Interviewer: The target is the RRM domain of mouse RNA-binding protein 5: KTIMLRGLPITITESDIREMMESFEGPQPADVRLMKRKTGVSRGFAFVEFYHLQDATSWMEANQKKLVIQGKHIAMHYSNP

The starting minibinder is: SEEEIEKLIREVEEEVERVKKALKNKRDAKKLVKKLVKLIKKLIEVGQFEEAFDILEELLNIILKYSGDEELEEMVYELFAAVYRAMQ

Computed backbone of the complex, before any changes:
């Protein structure tokens, strides 16, 4: 299962996302990818992958509607396999 | 070929405009979006990932602004993920 994070401030780096996830309760992600244009400018969305479906579900339940970065609420969406 | 890709991009852009027009007029755009899904999958197949993301971002904004239909939103989110997976 993949979770899409949308509405990220353009200043947030992939490292910032990883640090945030390490500081929150819940399972650790297998991968975090911030999507960027060819110019290197952030697109404002990222994908988070987990080794197991249950980990993605648990993380989503723990963090949905609670995730705020730089004063902005971050939207989260499941992606079907 | 480059010519085939340019034609595909034009067709995708035209279909996005048809979806926007339909939604602005509060008409059912589901068939139009399904056609657009197929066209965007073709962009992914030919490796046009930058263009695919550009189109998906525009399409999502249109749906959120004029419709709010969760089924249409889900189709778009699935395509975002499809582009991401094809890039790996």

Designer: All structures and binding outcomes here are computed predictions, not measurements.

Interviewer: Does giving the binder alanine in place of Glu50, tyrosine in place of Leu60 and tyrosine in place of Phe80 strengthen, weaken or preserve binding?

Designer: Weakens it greatly, by this estimate. Both tyrosines keep the old contacts, but Ala50 loses a salt bridge to target Arg43 and a hydrogen bond to target Lys38's backbone, which may contribute. The start remains the running best.

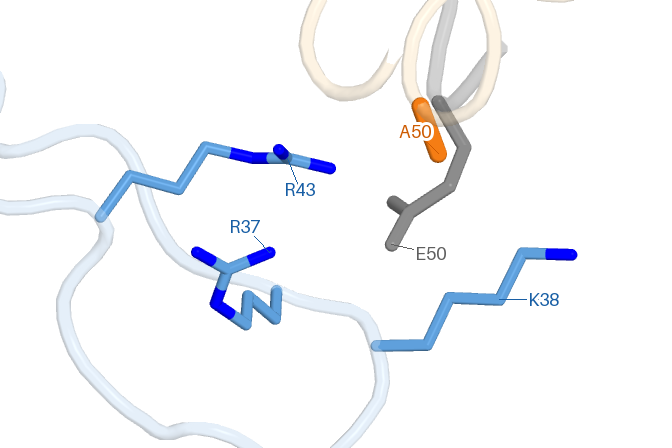
Alanine (orange) in place of Glu50 (gray), with target Arg37, Lys38 and Arg43 in blue. Throughout, dashed lines are the polar contacts of just the one model drawn; the text follows the consensus of the predictions, so the two can differ.

Interviewer: Does affinity improve with aspartate in place of Glu50, methionines in place of Phe53 and Phe80, and valine in place of Tyr77?

Designer: No, predicted affinity is poorer. Asp50 keeps the salt bridge, but the hydrogen bonds to target Lys38 and His77 disappear, and Met53 misses target Met35.

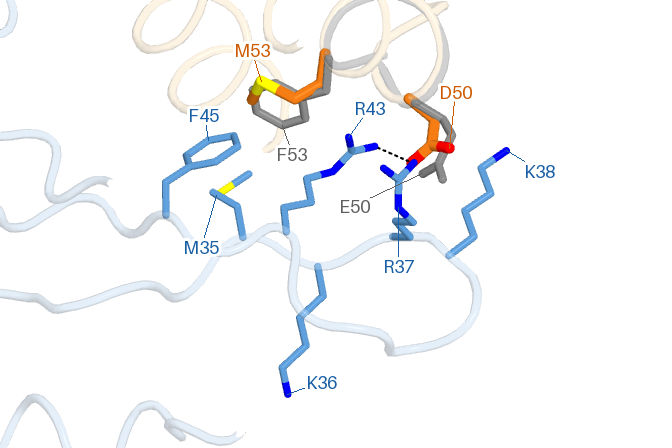
Aspartate and methionine in place of Glu50 and Phe53, with target Met35, Lys38 and Arg43.

Interviewer: With tyrosine, methionine, glycine and arginine in place of Glu50, Glu57, Leu60 and Phe80, respectively, would binding remain the same?

Designer: No, predicted binding drops sharply, with no reliable pose. Removing acids that paired with target Arg37 and Arg43 plausibly contributes.

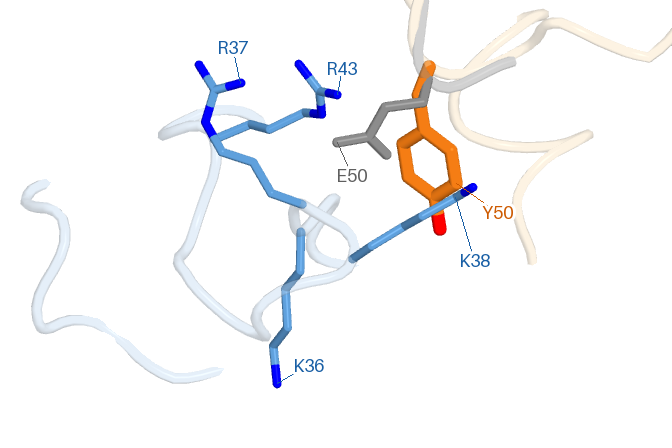
Tyrosine in place of Glu50, overlaid on the earlier pose, with target Lys38 and Arg43.

Interviewer: What is your estimate for methionine, valine and asparagine in place of Phe53, Tyr77 and Ala81?

Designer: Much weaker predicted binding. Asn81 gains a hydrogen bond to target Ser79, but Val77 lacks tyrosine's bond to target His77. Packing against target Arg6 and Glu49 also goes.

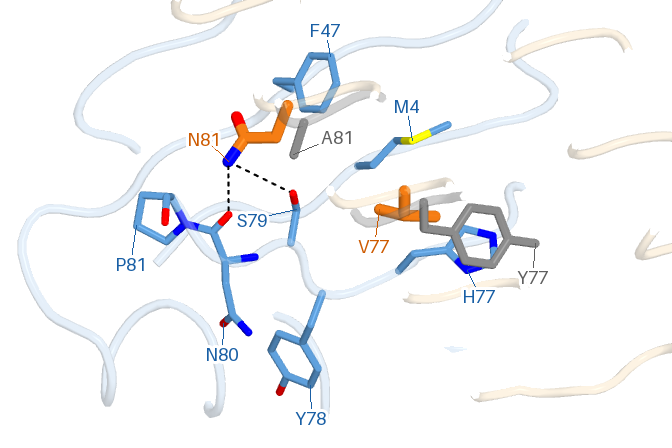
Valine and asparagine in place of Tyr77 and Ala81, with target His77 and Ser79.

Interviewer: Is affinity better with methionine, valine and glycine in place of Phe53, Tyr77 and Tyr84?

Designer: No, modelled affinity is far poorer. Tyr84 lay against target Arg33, Met35 and Phe47 and hydrogen-bonded to target Glu49. Glycine has no side chain to cover that patch.

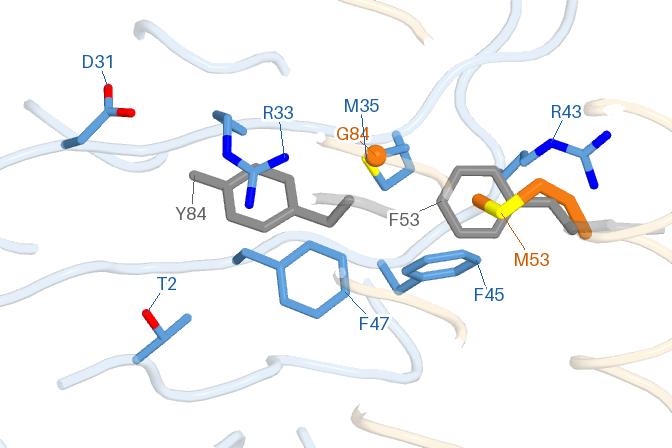
Glycine and methionine in place of Tyr84 and Phe53, with target Arg33, Met35 and Phe47.

Interviewer: Would binding hold steady with arginines in place of Asp54 and Glu74, and threonine in place of Met87?

Designer: No, it is predicted to decrease. Asp54's salt bridges to target Arg37 and Arg43 vanish, and arginine presumably repels them. Thr87 only grazes target Met35, where methionine rested.

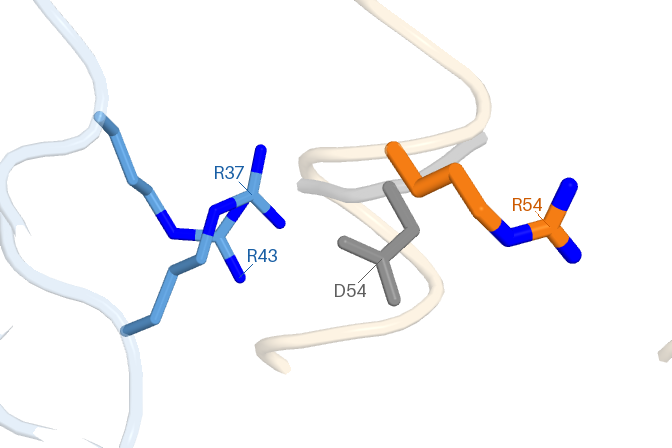
Arginine in place of Asp54, with target Arg37 and Arg43.

Interviewer: Do leucine, tyrosine and lysine in place of Asp54, Leu60 and Tyr84 strengthen or weaken binding?

Designer: They weaken it greatly, by this estimate. The pose is uncertain, though leucine cannot supply Asp54's charge, and lysine might be unwelcome near target Arg33.

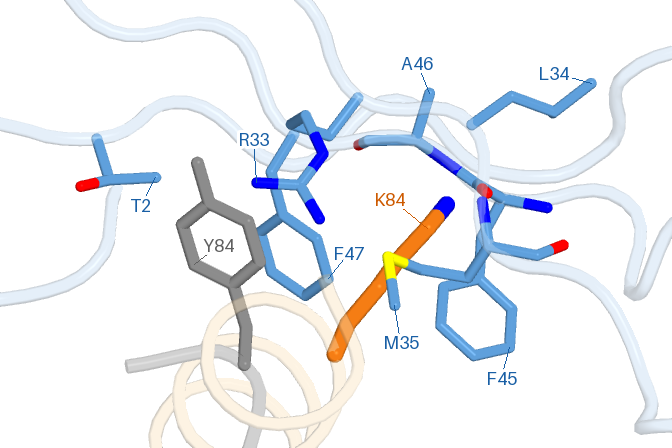
Lysine in place of Tyr84, overlaid on the earlier pose, with target Arg33, Met35 and Phe47.

Interviewer: Does phenylalanine in place of Leu60, with lysines in place of Glu74 and Met87, improve affinity?

Designer: No, computed affinity is far poorer. Phe60 still meets target Arg6, while Lys87 mostly loses target Met35. Those small differences don't explain so large a drop.

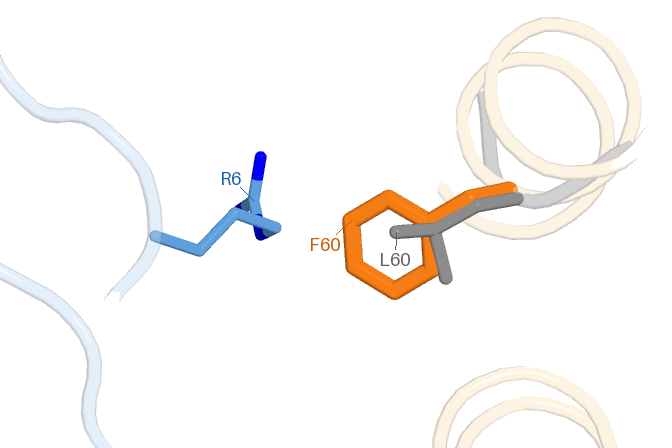
Phenylalanine in place of Leu60, with target Arg6.

Interviewer: Would binding be unchanged with tryptophan, asparagine, aspartate and asparagine in place of Glu50, Phe53, Leu60 and Tyr77?

Designer: No, predicted binding falls steeply, and placement is unreliable. Losing Phe53's ring, which sat against target Met35, Arg43 and Phe45, is one possible cause.

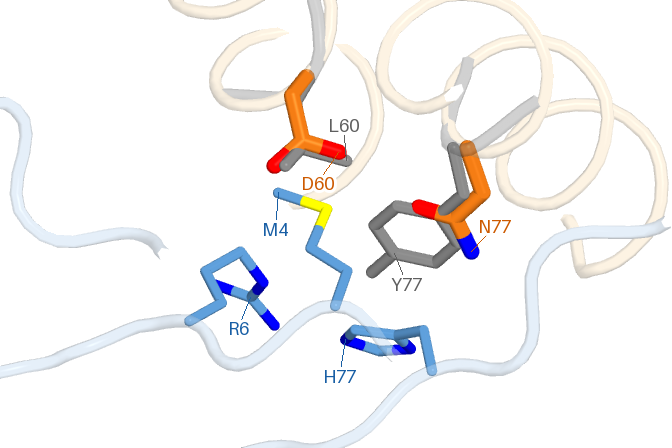
Asparagine and aspartate in place of Tyr77 and Leu60, overlaid on the earlier pose, with target Arg6 and His77.

Interviewer: How do you rate tyrosine, threonine, aspartate and lysine in place of Asp54, Glu57, Tyr77 and Ala81?

Designer: Far weaker, by this estimate, with no trustworthy pose. Neither Tyr54 nor Thr57 can replace the salt bridges to target Arg37 and Arg43.

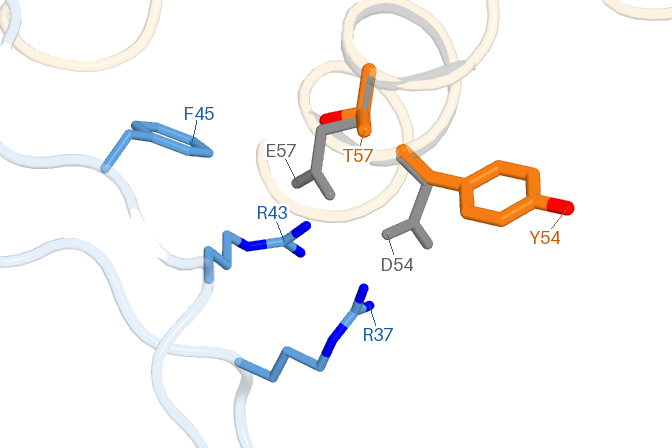
Threonine and tyrosine in place of Glu57 and Asp54, overlaid on the earlier pose, with target Arg37 and Arg43.

Interviewer: Do isoleucine, glutamine and tyrosine in place of Glu50, Phe53 and Phe80 beat the running best?

Designer: No, expected affinity is much poorer. Ile50 loses the bridge to target Arg43, Gln53 leaves target Phe45, and Tyr80 leaves target Met4. New hydrogen bonds to target Arg43 and Arg6 apparently cannot compensate.

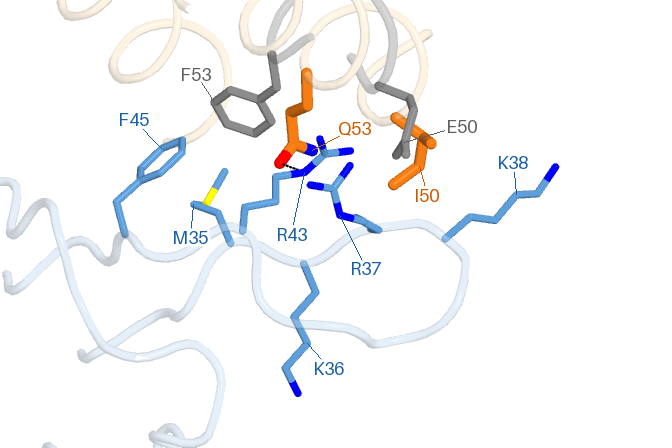
Glutamine and isoleucine in place of Phe53 and Glu50, with target Lys38, Arg43 and Phe45.

Interviewer: Would binding stay level with glutamine, tryptophan, leucine and asparagine in place of Glu50, Asp54, Tyr77 and Gln88?

Designer: No, modelled binding decreases greatly. The contacts are uncertain, but this mutant removes acids facing the target's basic loop and the hydroxyl near target His77.

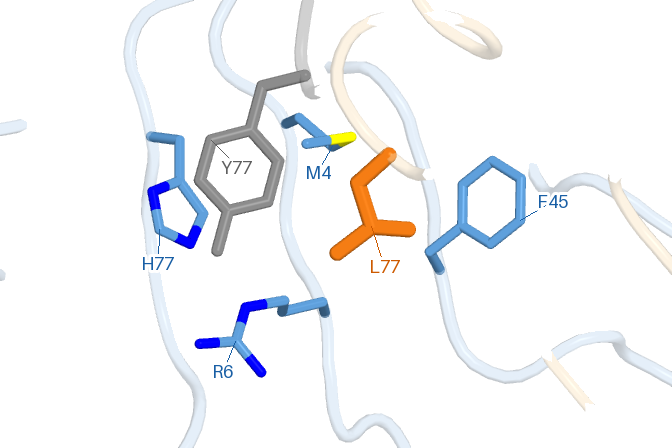
Leucine in place of Tyr77, with target Met4 and His77.

Interviewer: What do you expect from proline, threonine and glutamine in place of Phe53, Glu57 and Leu60?

Designer: Much weaker predicted binding, without a dependable pose. A ring and an acid that met target Arg43 are gone, and proline may distort the binder's third helix.

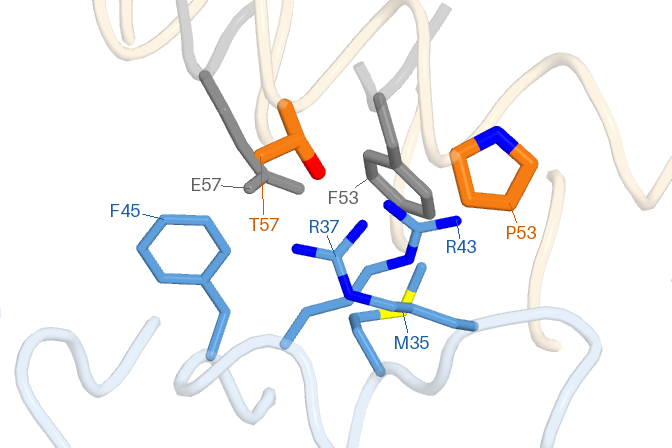
Proline and threonine in place of Phe53 and Glu57, with target Arg43 and Phe45.

Interviewer: Does affinity rise with arginine, aspartate and phenylalanine in place of Glu57, Glu78 and Arg85?

Designer: No, computed affinity is far poorer. The pose is unresolved, but Arg57 could repel target Arg37 and Arg43, which glutamate attracted.

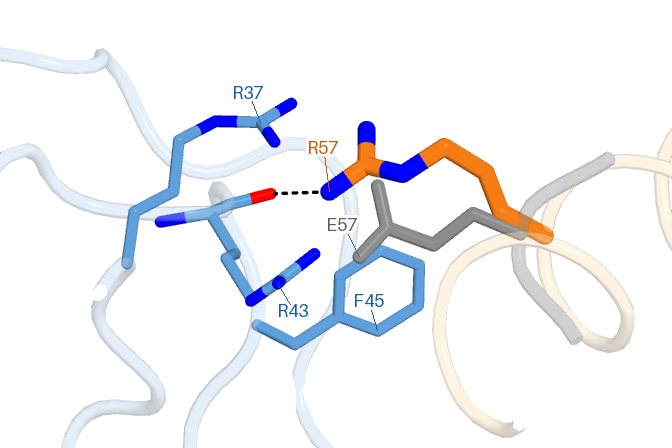
Arginine in place of Glu57, with target Arg37, Arg43 and Phe45.

Interviewer: If leucine, methionine and phenylalanine in place of Asp54, Glu57 and Leu64 were the only differences, would binding remain the same?

Designer: No, it is predicted to fall sharply. No clear pose emerges, and hydrophobic side chains are probably poor substitutes for acids beside the target's arginines.

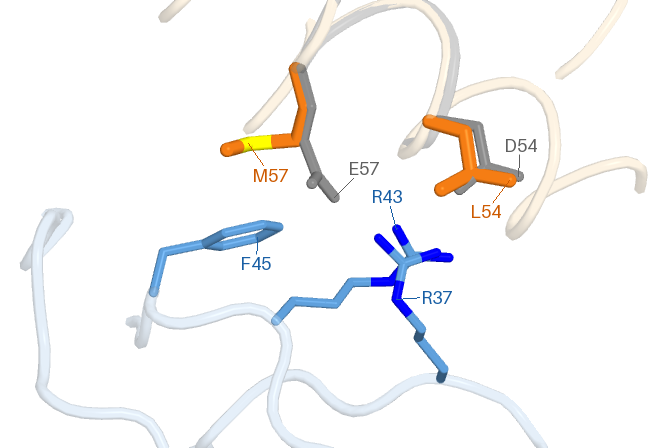
Methionine and leucine in place of Glu57 and Asp54, overlaid on the earlier pose, with target Arg37 and Arg43.

Interviewer: Your estimate for arginine in place of Glu50, isoleucines in place of Ala81 and Tyr84, and threonine in place of Arg85?

Designer: Far weaker modelled binding, with doubtful placement. Reversing the charge facing target Arg43 may hurt, as may losing Tyr84's bond to target Glu49.

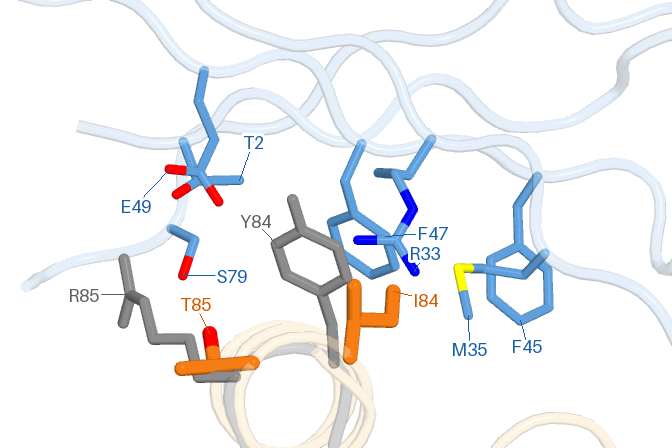
Isoleucine and threonine in place of Tyr84 and Arg85, overlaid on the earlier pose, with target Arg33 and Glu49.

Interviewer: Do aspartate, phenylalanine and serine in place of Tyr77, Tyr84 and Arg85 give better affinity?

Designer: No, predicted affinity is much poorer, so the start is still the running best. The tyrosines that bonded to target His77 and Glu49 are gone, but without a credible pose the cause stays open.

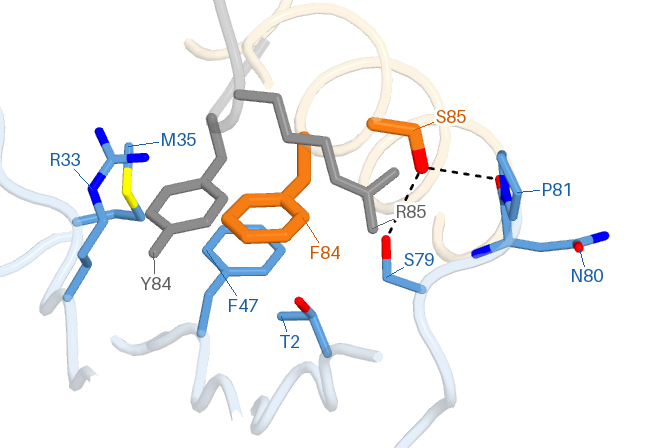
Phenylalanine and serine in place of Tyr84 and Arg85, with target Arg33, Met35 and Phe47.

Interviewer: Would binding remain the same with histidine, methionine, serine and lysine in place of Glu78, Phe80, Tyr84 and Arg85?

Designer: No, it is predicted to increase, and all four changes carry forward. Met80 keeps target Met4 and Phe45 and adds Phe47, perhaps through its flexibility. Ser84 hydrogen-bonds to target Arg33 instead of Glu49. Where Arg85 made little contact, Lys85 forms a salt bridge to target Glu49, despite the nearby positive Arg33. His78 stays peripheral. Some contacts with target Arg6, Met35 and Arg37 are lost elsewhere, and no single change can take the credit.

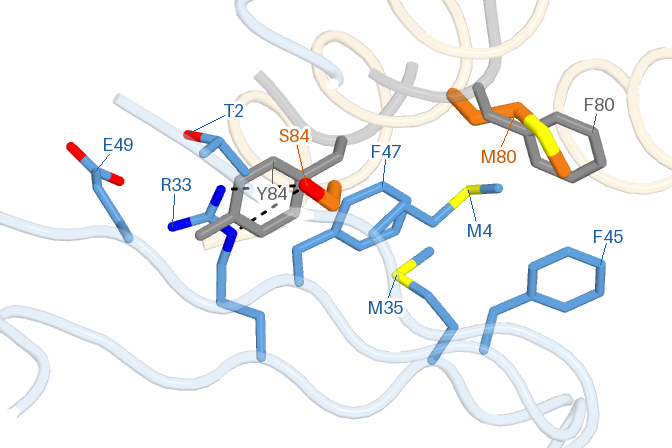
Serine and methionine in place of Tyr84 and Phe80, with target Met4, Arg33, Phe45 and Phe47.

Interviewer: Do aspartate, valine and asparagine in place of Glu50, His78 and Ala81 strengthen, weaken or preserve that mutant's binding?

Designer: They strengthen it, by this estimate, and are kept. Asp50 preserves glutamate's links to target Lys38 and Arg43, and Val78 settles against target Pro81. Asn81 keeps alanine's packing and adds hydrogen bonds to target Arg33 and the Ser79 backbone. Asp50 and Asn81 also appear in losing mutants, so their value may depend on the accompanying changes.

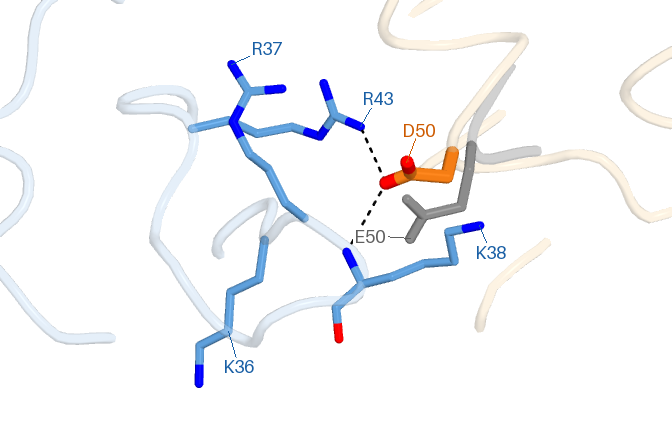
Aspartate in place of Glu50, with target Lys38 and Arg43.

Interviewer: Which design is best overall?

Designer: That last mutant, which has a confidently modelled interface and is predicted to bind far better than the start: SEEEIEKLIREVEEEVERVKKALKNKRDAKKLVKKLVKLIKKLIEVGQFDEAFDILEELLNIILKYSGDEELEEMVYVLMNAVSKAMQ

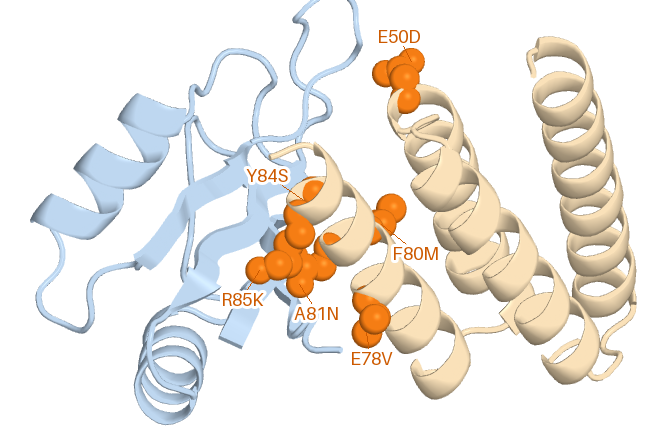
The final complex, with the target pale blue, the binder pale orange and side chains differing from the start as orange spheres.

Interviewer: What does this target want from a binder?

Designer: The predictions favor acids at binder positions 50, 54 and 57, facing the target's Arg37, Lys38 and Arg43 loop. They favor hydrophobic Phe53 and Met80 over the target's Phe45 and Phe47, and Tyr77 bonding to target His77. Further along the binder's fourth helix, they favor valine at 78 against target Pro81, small polar residues at 81 and 84 bonding to target Arg33, and lysine at 85 pairing with target Glu49.

Because the changes come in groups, each preference is an inference. The predictions argue against neutralizing or reversing those acids, replacing Phe53 or Tyr77, and stripping position 84's contacts without supplying new ones.